# A minibinder against an antibiotic biosynthesis monooxygenase

The target is a protein from Planctomycetia annotated as an antibiotic biosynthesis monooxygenase. Its binding site combines largely hydrophobic strands with lysine-rich helices and loops, offering a partner nonpolar surface, positive charges and exposed backbone.

Target sequence: MKINRRTLLASGTALAGLSYLGGGLQAGGAETATVPADAIILTAMVKAKTGQEEAVKKALMSMVEPTRQEPGCLCYNLHQSKSAPTNFMFYEQWASKKALDAHGKTPHMKALGGKLKGKTDKGGGVVFYELLE

Starting binder, 76 residues: DSNYSYTFGLYESDEDNIYYNEIYENEDEKTSEITIGKLNLETGKVEKKIYIVDYIEDLDELEKEAEKLLEEYKNQ

The two are predicted to dock like this:
């Protein structure tokens, strides 16, 4: 009996397994040298209205590359819940509060509001974390 | 059912705090619920203040209102 090889490729886990969390975790020097003690760590959750999951996914995906190019962005990964496909979550690490301030004023952040309008539901939000390990 | 829309964005900071917003629009009730969050960087404490205003359809105007409320909250 064989594991379905197309399932492995379609999961993207095998493709992204070595660099899936962005360069910060797979770039050896970046992981060991680039997480400052005062890094700002957060999750940003967005809940799509039922039936709007694909539109919301596309809108949120448009944030990923532009945000990763911002000065001080250490990690910016978009996730979709497997059990609740309406639920999306960014995991984010920022080198400083100043970097996060600048992120809030970017053109792609401003454009996101228009792309999401009318397509999201209550239940999202922002949560900040302290790194314990 | 209420028509809710979530928008998040504007981050701003001062020496001790990070400020952010969470916006929920309710087209049925004709309101925009703008929550200003304040994270104290030393203690980790989060405070939130909820502002309910008339529904603002124009996104630029909504952003300006959120910026105004952020400034009001910071100066309390």

All structures and binding effects described here are computed, not measured. Each step makes substitutions in the parent sequence, the best binder up to that point, and compares the variant with it.

## Step 1: Y11R/E33A

Y11, in the binder's second strand, packs against target L100 and H103 and has a backbone hydrogen bond with K105. E33, in the fourth strand, forms a salt bridge with target K122. With Y11R/E33A, the predicted hold on the target loosens greatly. No reliable pose emerges. Losing either the ring or the salt bridge could be responsible.

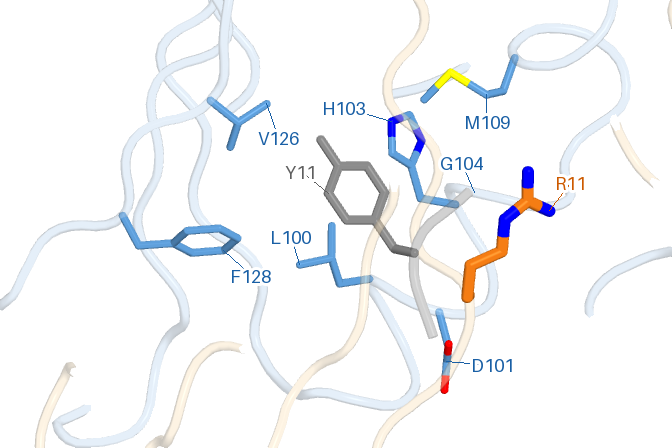
Y11R near target L100 and H103, with the old side chain gray, the new one orange and target residues blue. Each close-up shows one of several predicted models, with close polar atoms joined by dashes; the description keeps to bonds found in a majority of the models.

## Step 2: Y11M

Here only Y11, the ring against target L100 and H103, is replaced. Y11M seems to diminish predicted affinity sharply. Again the binder has no dependable placement. Methionine is hydrophobic but flexible, so this surface probably needs the broad, rigid face of a ring.

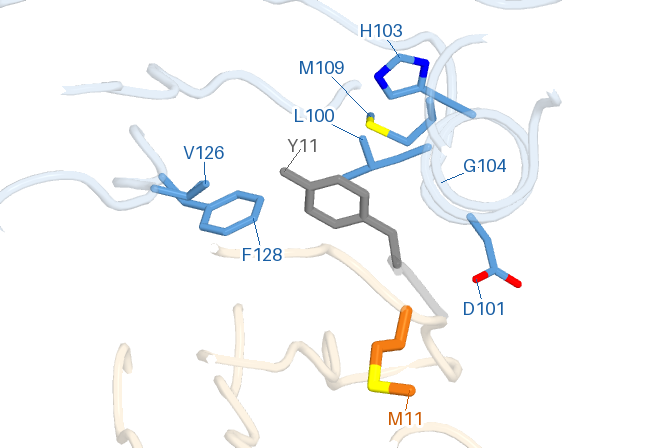
Y11M near target L100 and H103.

## Step 3: E33K/E67K

E33 pairs with target K122, while E67, in the binder's helix, has no lasting contact. Introduced into this binder, E33K/E67K is a predicted setback. Neither lysine engages the target, and the salt bridge disappears, although new contacts form with target I40 and K117. Added positive charge plausibly suits this lysine-rich site poorly.

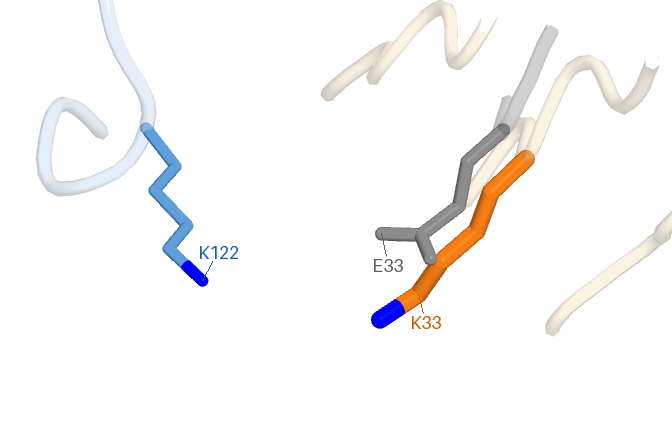
E33K and target K122.

## Step 4: F8G

F8 occupies a binder loop and makes no steady contact. The F8G variant is predicted to bind about as well as the parent sequence. The pose shifts: G8 grazes target M109, while binder Y4 and T7 reach target K117 and G125. The ring appears dispensable at this stage, but the variant is not adopted.

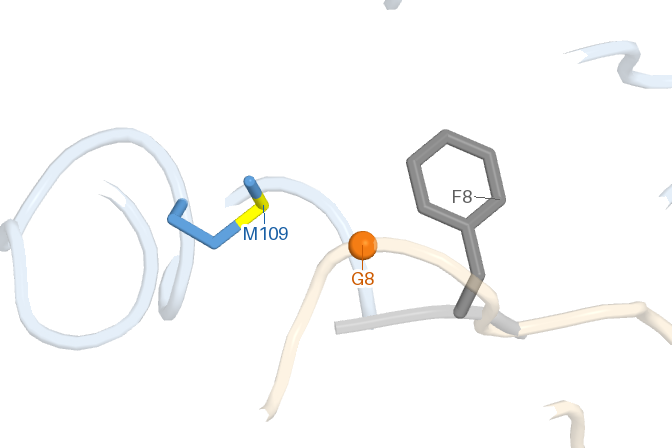
F8G near target M109, with the old binder laid onto the new pose.

## Step 5: E22D/L39Y

E22, in the third strand, lies against target G125 and hydrogen-bonds to the V126 backbone. L39, in the fourth, rests on target F128. There is reason to expect that E22D/L39Y makes binding stronger, and both substitutions are carried forward.

The shorter D22 only brushes target G124, while Y39 keeps the F128 contact. Target K117 exchanges its salt bridge with binder E25 for a backbone hydrogen bond with E57. Pairing two aromatic rings may explain the gain, though neither substitution is tested alone.

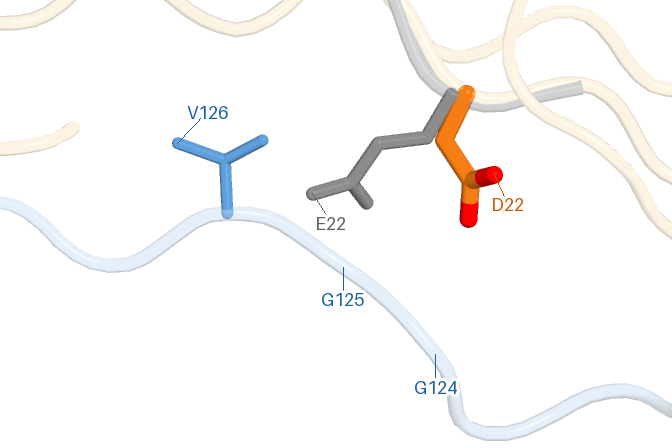
E22D beside target G124, G125 and V126.

## Step 6: Y4L/E67K

In the new parent sequence, Y4 of the first strand hydrogen-bonds to target K117 and packs against K117 and G118; E67 remains free. With Y4L/E67K, the modelled hold loosens. Neither new residue makes a lasting contact, and target K117 returns from binder E57 to E25. Leucine may cover this loop less well than a ring, but the charge reversal could also contribute.

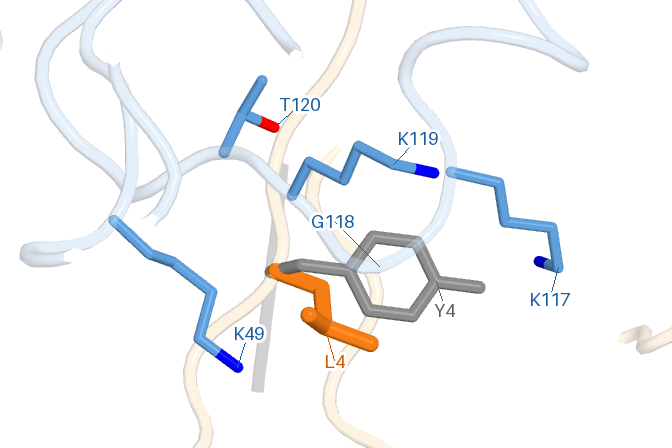
Y4L near target K117 and G118.

## Step 7: G9F/E12V

Loop residue G9 lightly touches target G104 and M109, and E12, in the second strand, grazes target D101 and K105. G9F/E12V seems to leave predicted affinity intact, and the parent sequence stays. F9 reaches a hydrophobic patch of target A44, V46, M109 and V126, while V12 remains peripheral. The contacts do not explain why this extra packing brings no net gain.

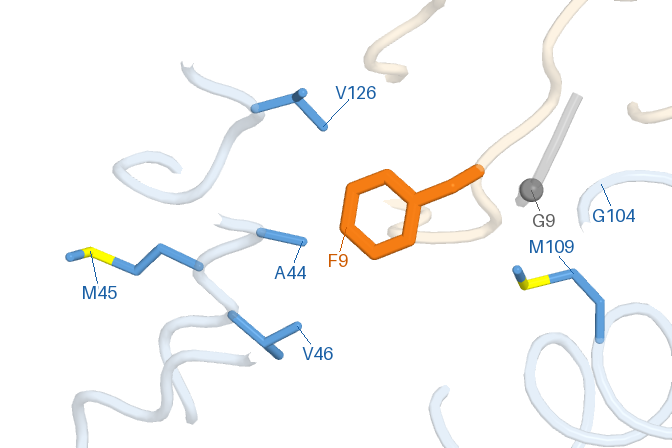
G9F among target A44, V46, M109 and V126.

## Step 8: E33D/Y39L

E33 now barely reaches target K122, and Y39 lies on target F128. Introduced into this binder, E33D/Y39L is a major setback for predicted binding. D33 loses touch with the target, whereas L39 still meets F128. The small contact changes hardly account for the drop, though it fits a preference for tyrosine at position 39.

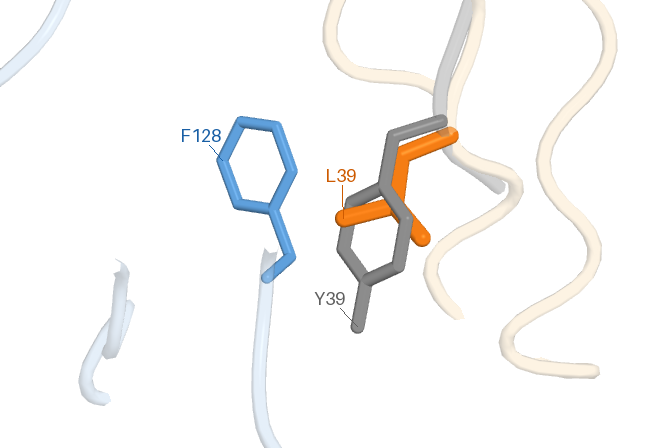
Y39L against target F128.

## Step 9: Y4F/L59N

Y4 hydrogen-bonds to target K117 and covers K117 and G118. L59, in the binder's helix, also packs against K117. The Y4F/L59N variant is predicted to bind worse. F4 moves to target D121 and K122, with a backbone hydrogen bond to K49. N59 keeps the K117 packing and adds a hydrogen bond, and binder F8 meets target M109. These gains may not repay the ring's departure from K117 or the loss of leucine's nonpolar surface.

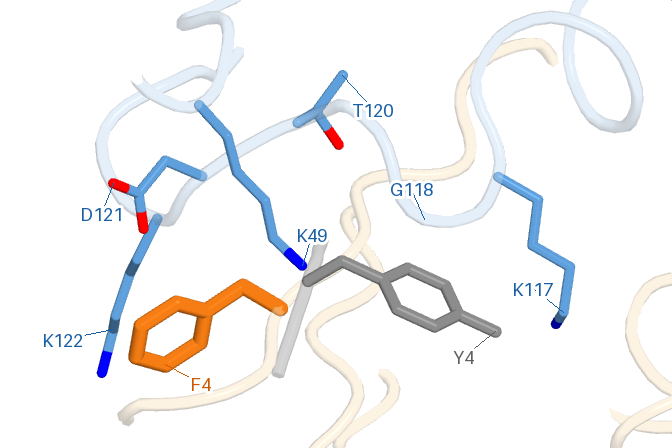
Y4F with target K49, K117, G118, D121 and K122.

## Step 10: F8Q/S13W

F8 has no stable contact. S13, in the second strand, packs against target K97 and hydrogen-bonds to D101 through both backbone and side chain. There is reason to expect that F8Q/S13W makes binding much weaker. Q8 skims target M109, and W13 lies against K97 and D101 without either hydrogen bond. Since F8G was tolerated earlier, replacing the small hydroxyl side chain with a bulky ring is the likelier cause.

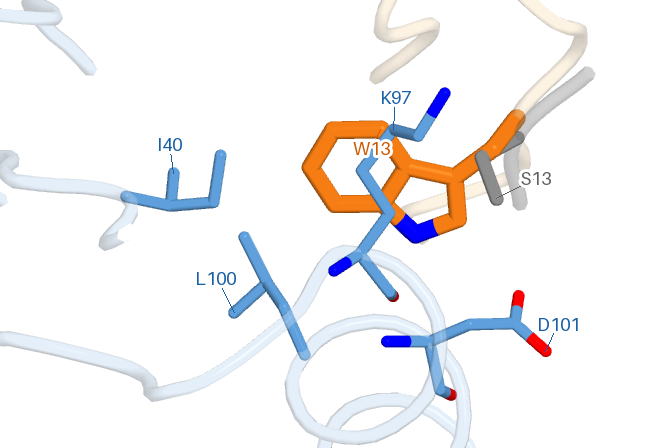
S13W near target K97 and D101.

## Step 11: S5V/E33R

S5, in the first strand, hydrogen-bonds to target T120, including a backbone-to-backbone bond, and E33 grazes target K122. With S5V/E33R, the computed hold loosens. V5 keeps only part of the T120 bonding and R33 makes no steady contact, although binder E67 gains a salt bridge with target K110. Disturbed backbone pairing or a positive charge near K122 could underlie the loss.

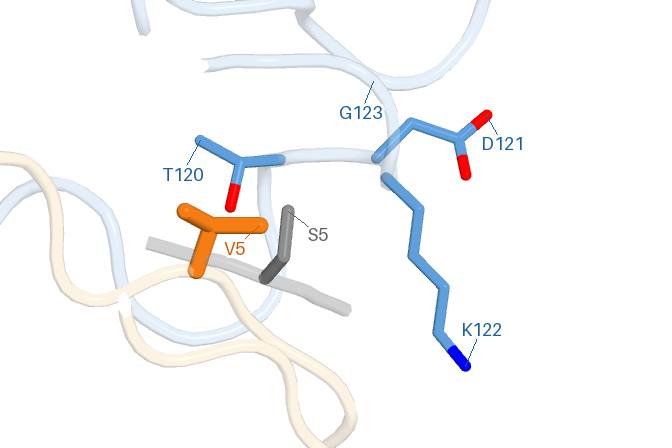
S5V beside target T120 and K122.

## Step 12: E12D/D22N

E12 makes glancing contact with target D101 and K105, as D22 does with target G124. E12D/D22N seems to leave computed affinity intact, and the parent sequence is retained. N22 hydrogen-bonds to the G124 backbone. D12 gains a backbone hydrogen bond with D101 as binder S13 loses one, and it brings like charges together. The gains and costs may cancel.

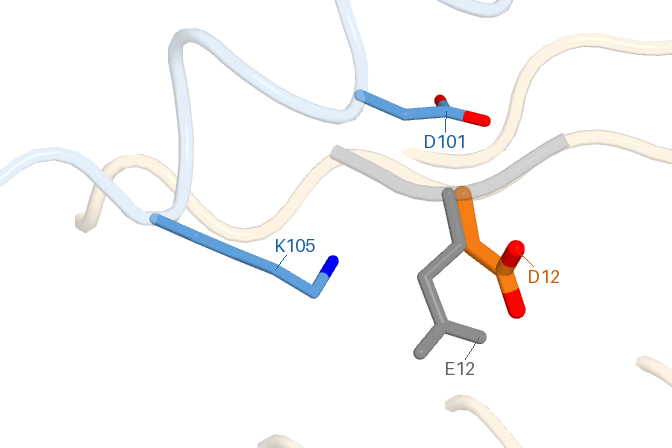
E12D near target D101 and K105.

## Step 13: Y4F/Y39S

Y4 sits on target K117 and G118, hydrogen-bonding to K117, and Y39 covers target F128. Introduced into this binder, Y4F/Y39S is a large predicted setback. F4 keeps the packing without the hydrogen bond, and binder E57 also loses its bond to K117. S39 still touches F128, now joined by binder L41, but serine offers little nonpolar surface. As in step 8, a steep fall accompanies the removal of Y39, though never in isolation.

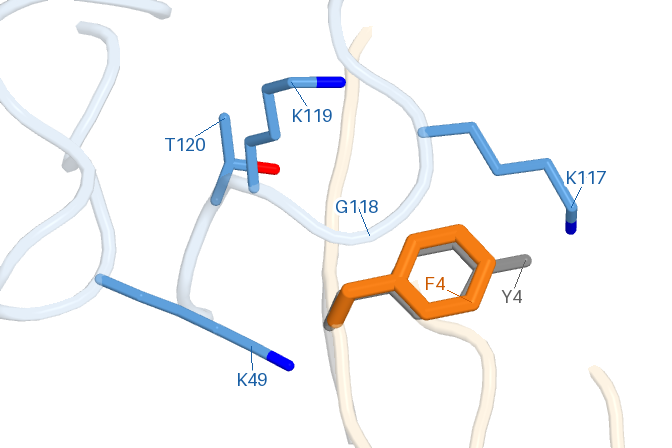
Y4F against target K117 and G118.

## Step 14: Y4W/E12L

Y4 contacts target K117 and G118, while E12 lies loosely beside target D101 and K105. The Y4W/E12L variant is predicted to bind better and becomes the parent sequence.

W4 gives up the hydrogen bond but extends its packing to target L116, and L12 just touches D101. Binder Y6 gains target L112, while S13 loses its backbone bond to D101 and Y20 loses target V126. The larger ring probably covers the loop better; removing an acid near D101 may also help.

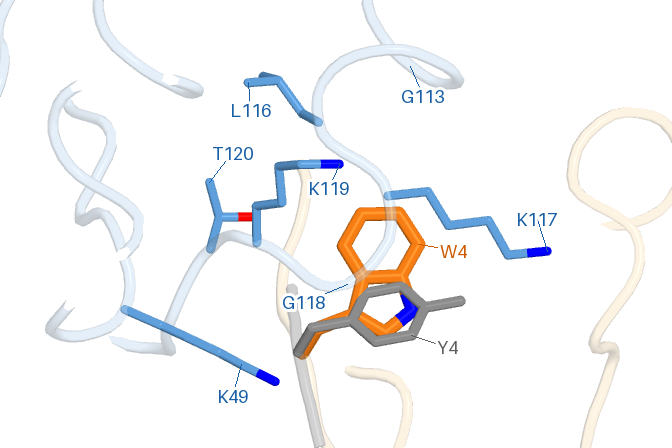
Y4W along target L116, K117 and G118.

## Step 15: L12F

L12 only brushes target D101. There is reason to expect that L12F makes binding weaker. F12 is just as marginal, but contacts change elsewhere. Binder S13 regains its backbone bond to D101 and E33 its salt bridge with target K122. Meanwhile S5 leaves K122, and Y6 loses its packing on target L112 and its hydrogen bond to G113. The effect is probably indirect, through the seating of the first strand.

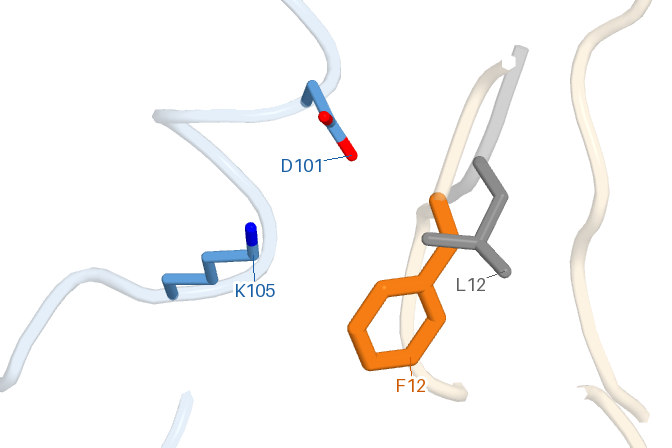
L12F near target D101 and K105.

## Step 16: Y11F/L12Y

Y11 now packs against target L100, and L12 grazes target D101. With Y11F/L12Y, the predicted hold loosens. F11 contacts L100 and H103, so the ring still serves without its hydroxyl, while Y12 barely meets D101. The gains and losses of step 15 recur, and binder Y20 recovers target V126. This resemblance points to the aromatic residue at position 12, though Y11F may contribute.

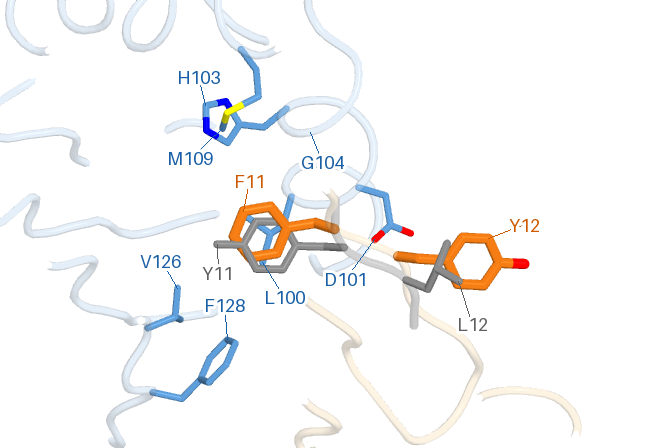
Y11F/L12Y near target L100, D101 and H103.

## Step 17: Y6L

Y6, in the first strand, packs against target L112, G113 and L116 and hydrogen-bonds to the G113 backbone. Y6L seems to enhance predicted affinity and is carried forward. L6 keeps only the G113 packing; binder Y20 regains target V126, and S5 loses target K122. These contacts do not readily explain the gain. A smaller side chain may let the binder settle more comfortably against the target helix.

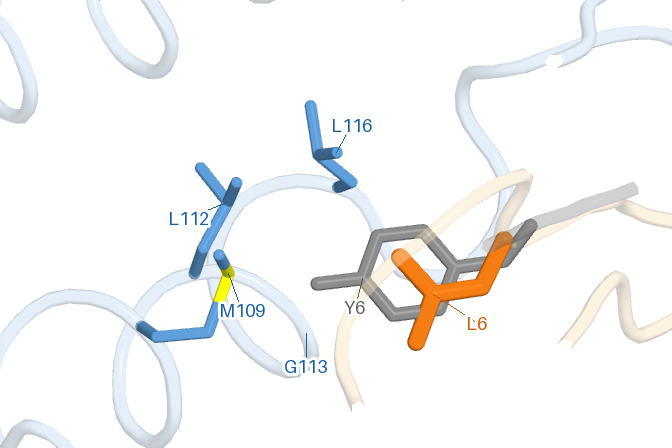
Y6L beside target L112, G113 and L116.

## Step 18: G9Q/S13D

G9 skims target G104 and M109, while S13 packs against target K97 and hydrogen-bonds to D101. Introduced into this binder, G9Q/S13D is a severe setback for predicted binding. The pose shifts, neither new residue holds a contact, and binder Y20 loses target V126. Repulsion between D13 and D101 is a plausible cause, although glutamine may also disturb the loop.

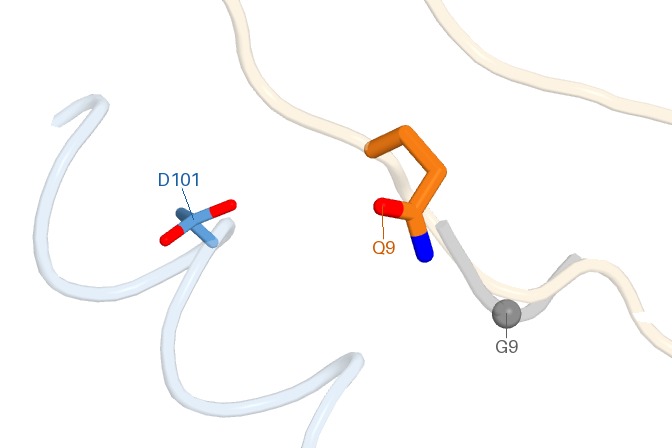
G9Q with target D101, the old binder laid onto the new pose.

## The resulting design

The best design comes from step 17 and carries Y4W/Y6L/E12L/E22D/L39Y. It is predicted to bind far better than the starting binder, with a confidently modelled interface.

Final sequence: DSNWSLTFGLYLSDEDNIYYNDIYENEDEKTSEITIGKYNLETGKVEKKIYIVDYIEDLDELEKEAEKLLEEYKNQ

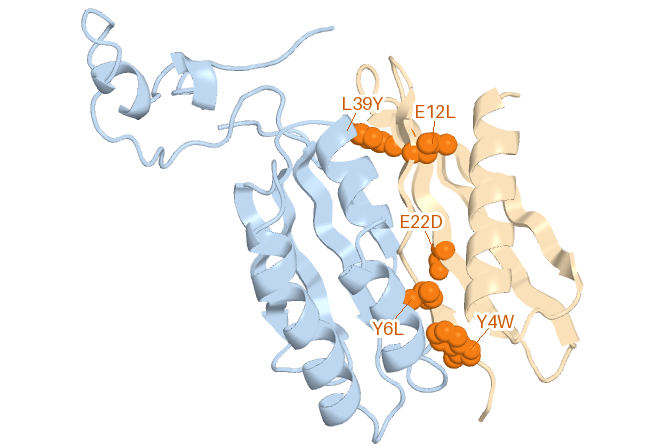
The final complex, with the target pale blue, the binder pale orange and side chains that differ from the start as orange spheres.

## What this target wants from a binder

The predictions favor aromatic side chains at three binder positions: tryptophan at 4 over target L116, K117 and G118, tyrosine at 11 against L100, and tyrosine at 39 on F128. Only position 11 is tested singly. Binder I18 and Y20 extend the packing around F128. F8, dispensable early on, ends up against target A44, V46, F90, M109 and L112.

The favored polar anchors are binder S13 at target D101, S5 at the T120 backbone, and E63 paired with K110. Leucine suits binder position 6 against target G113, and position 12 at the edge of the interface.

The predictions argue against losing the ring at binder position 11, placing a ring at 12, or putting bulk or an acid at 13. Variants with smaller residues at 39 or positive charges at 33 and 67 also fare poorly, though always alongside another substitution. Added contacts alone are an unreliable guide to predicted affinity at this site.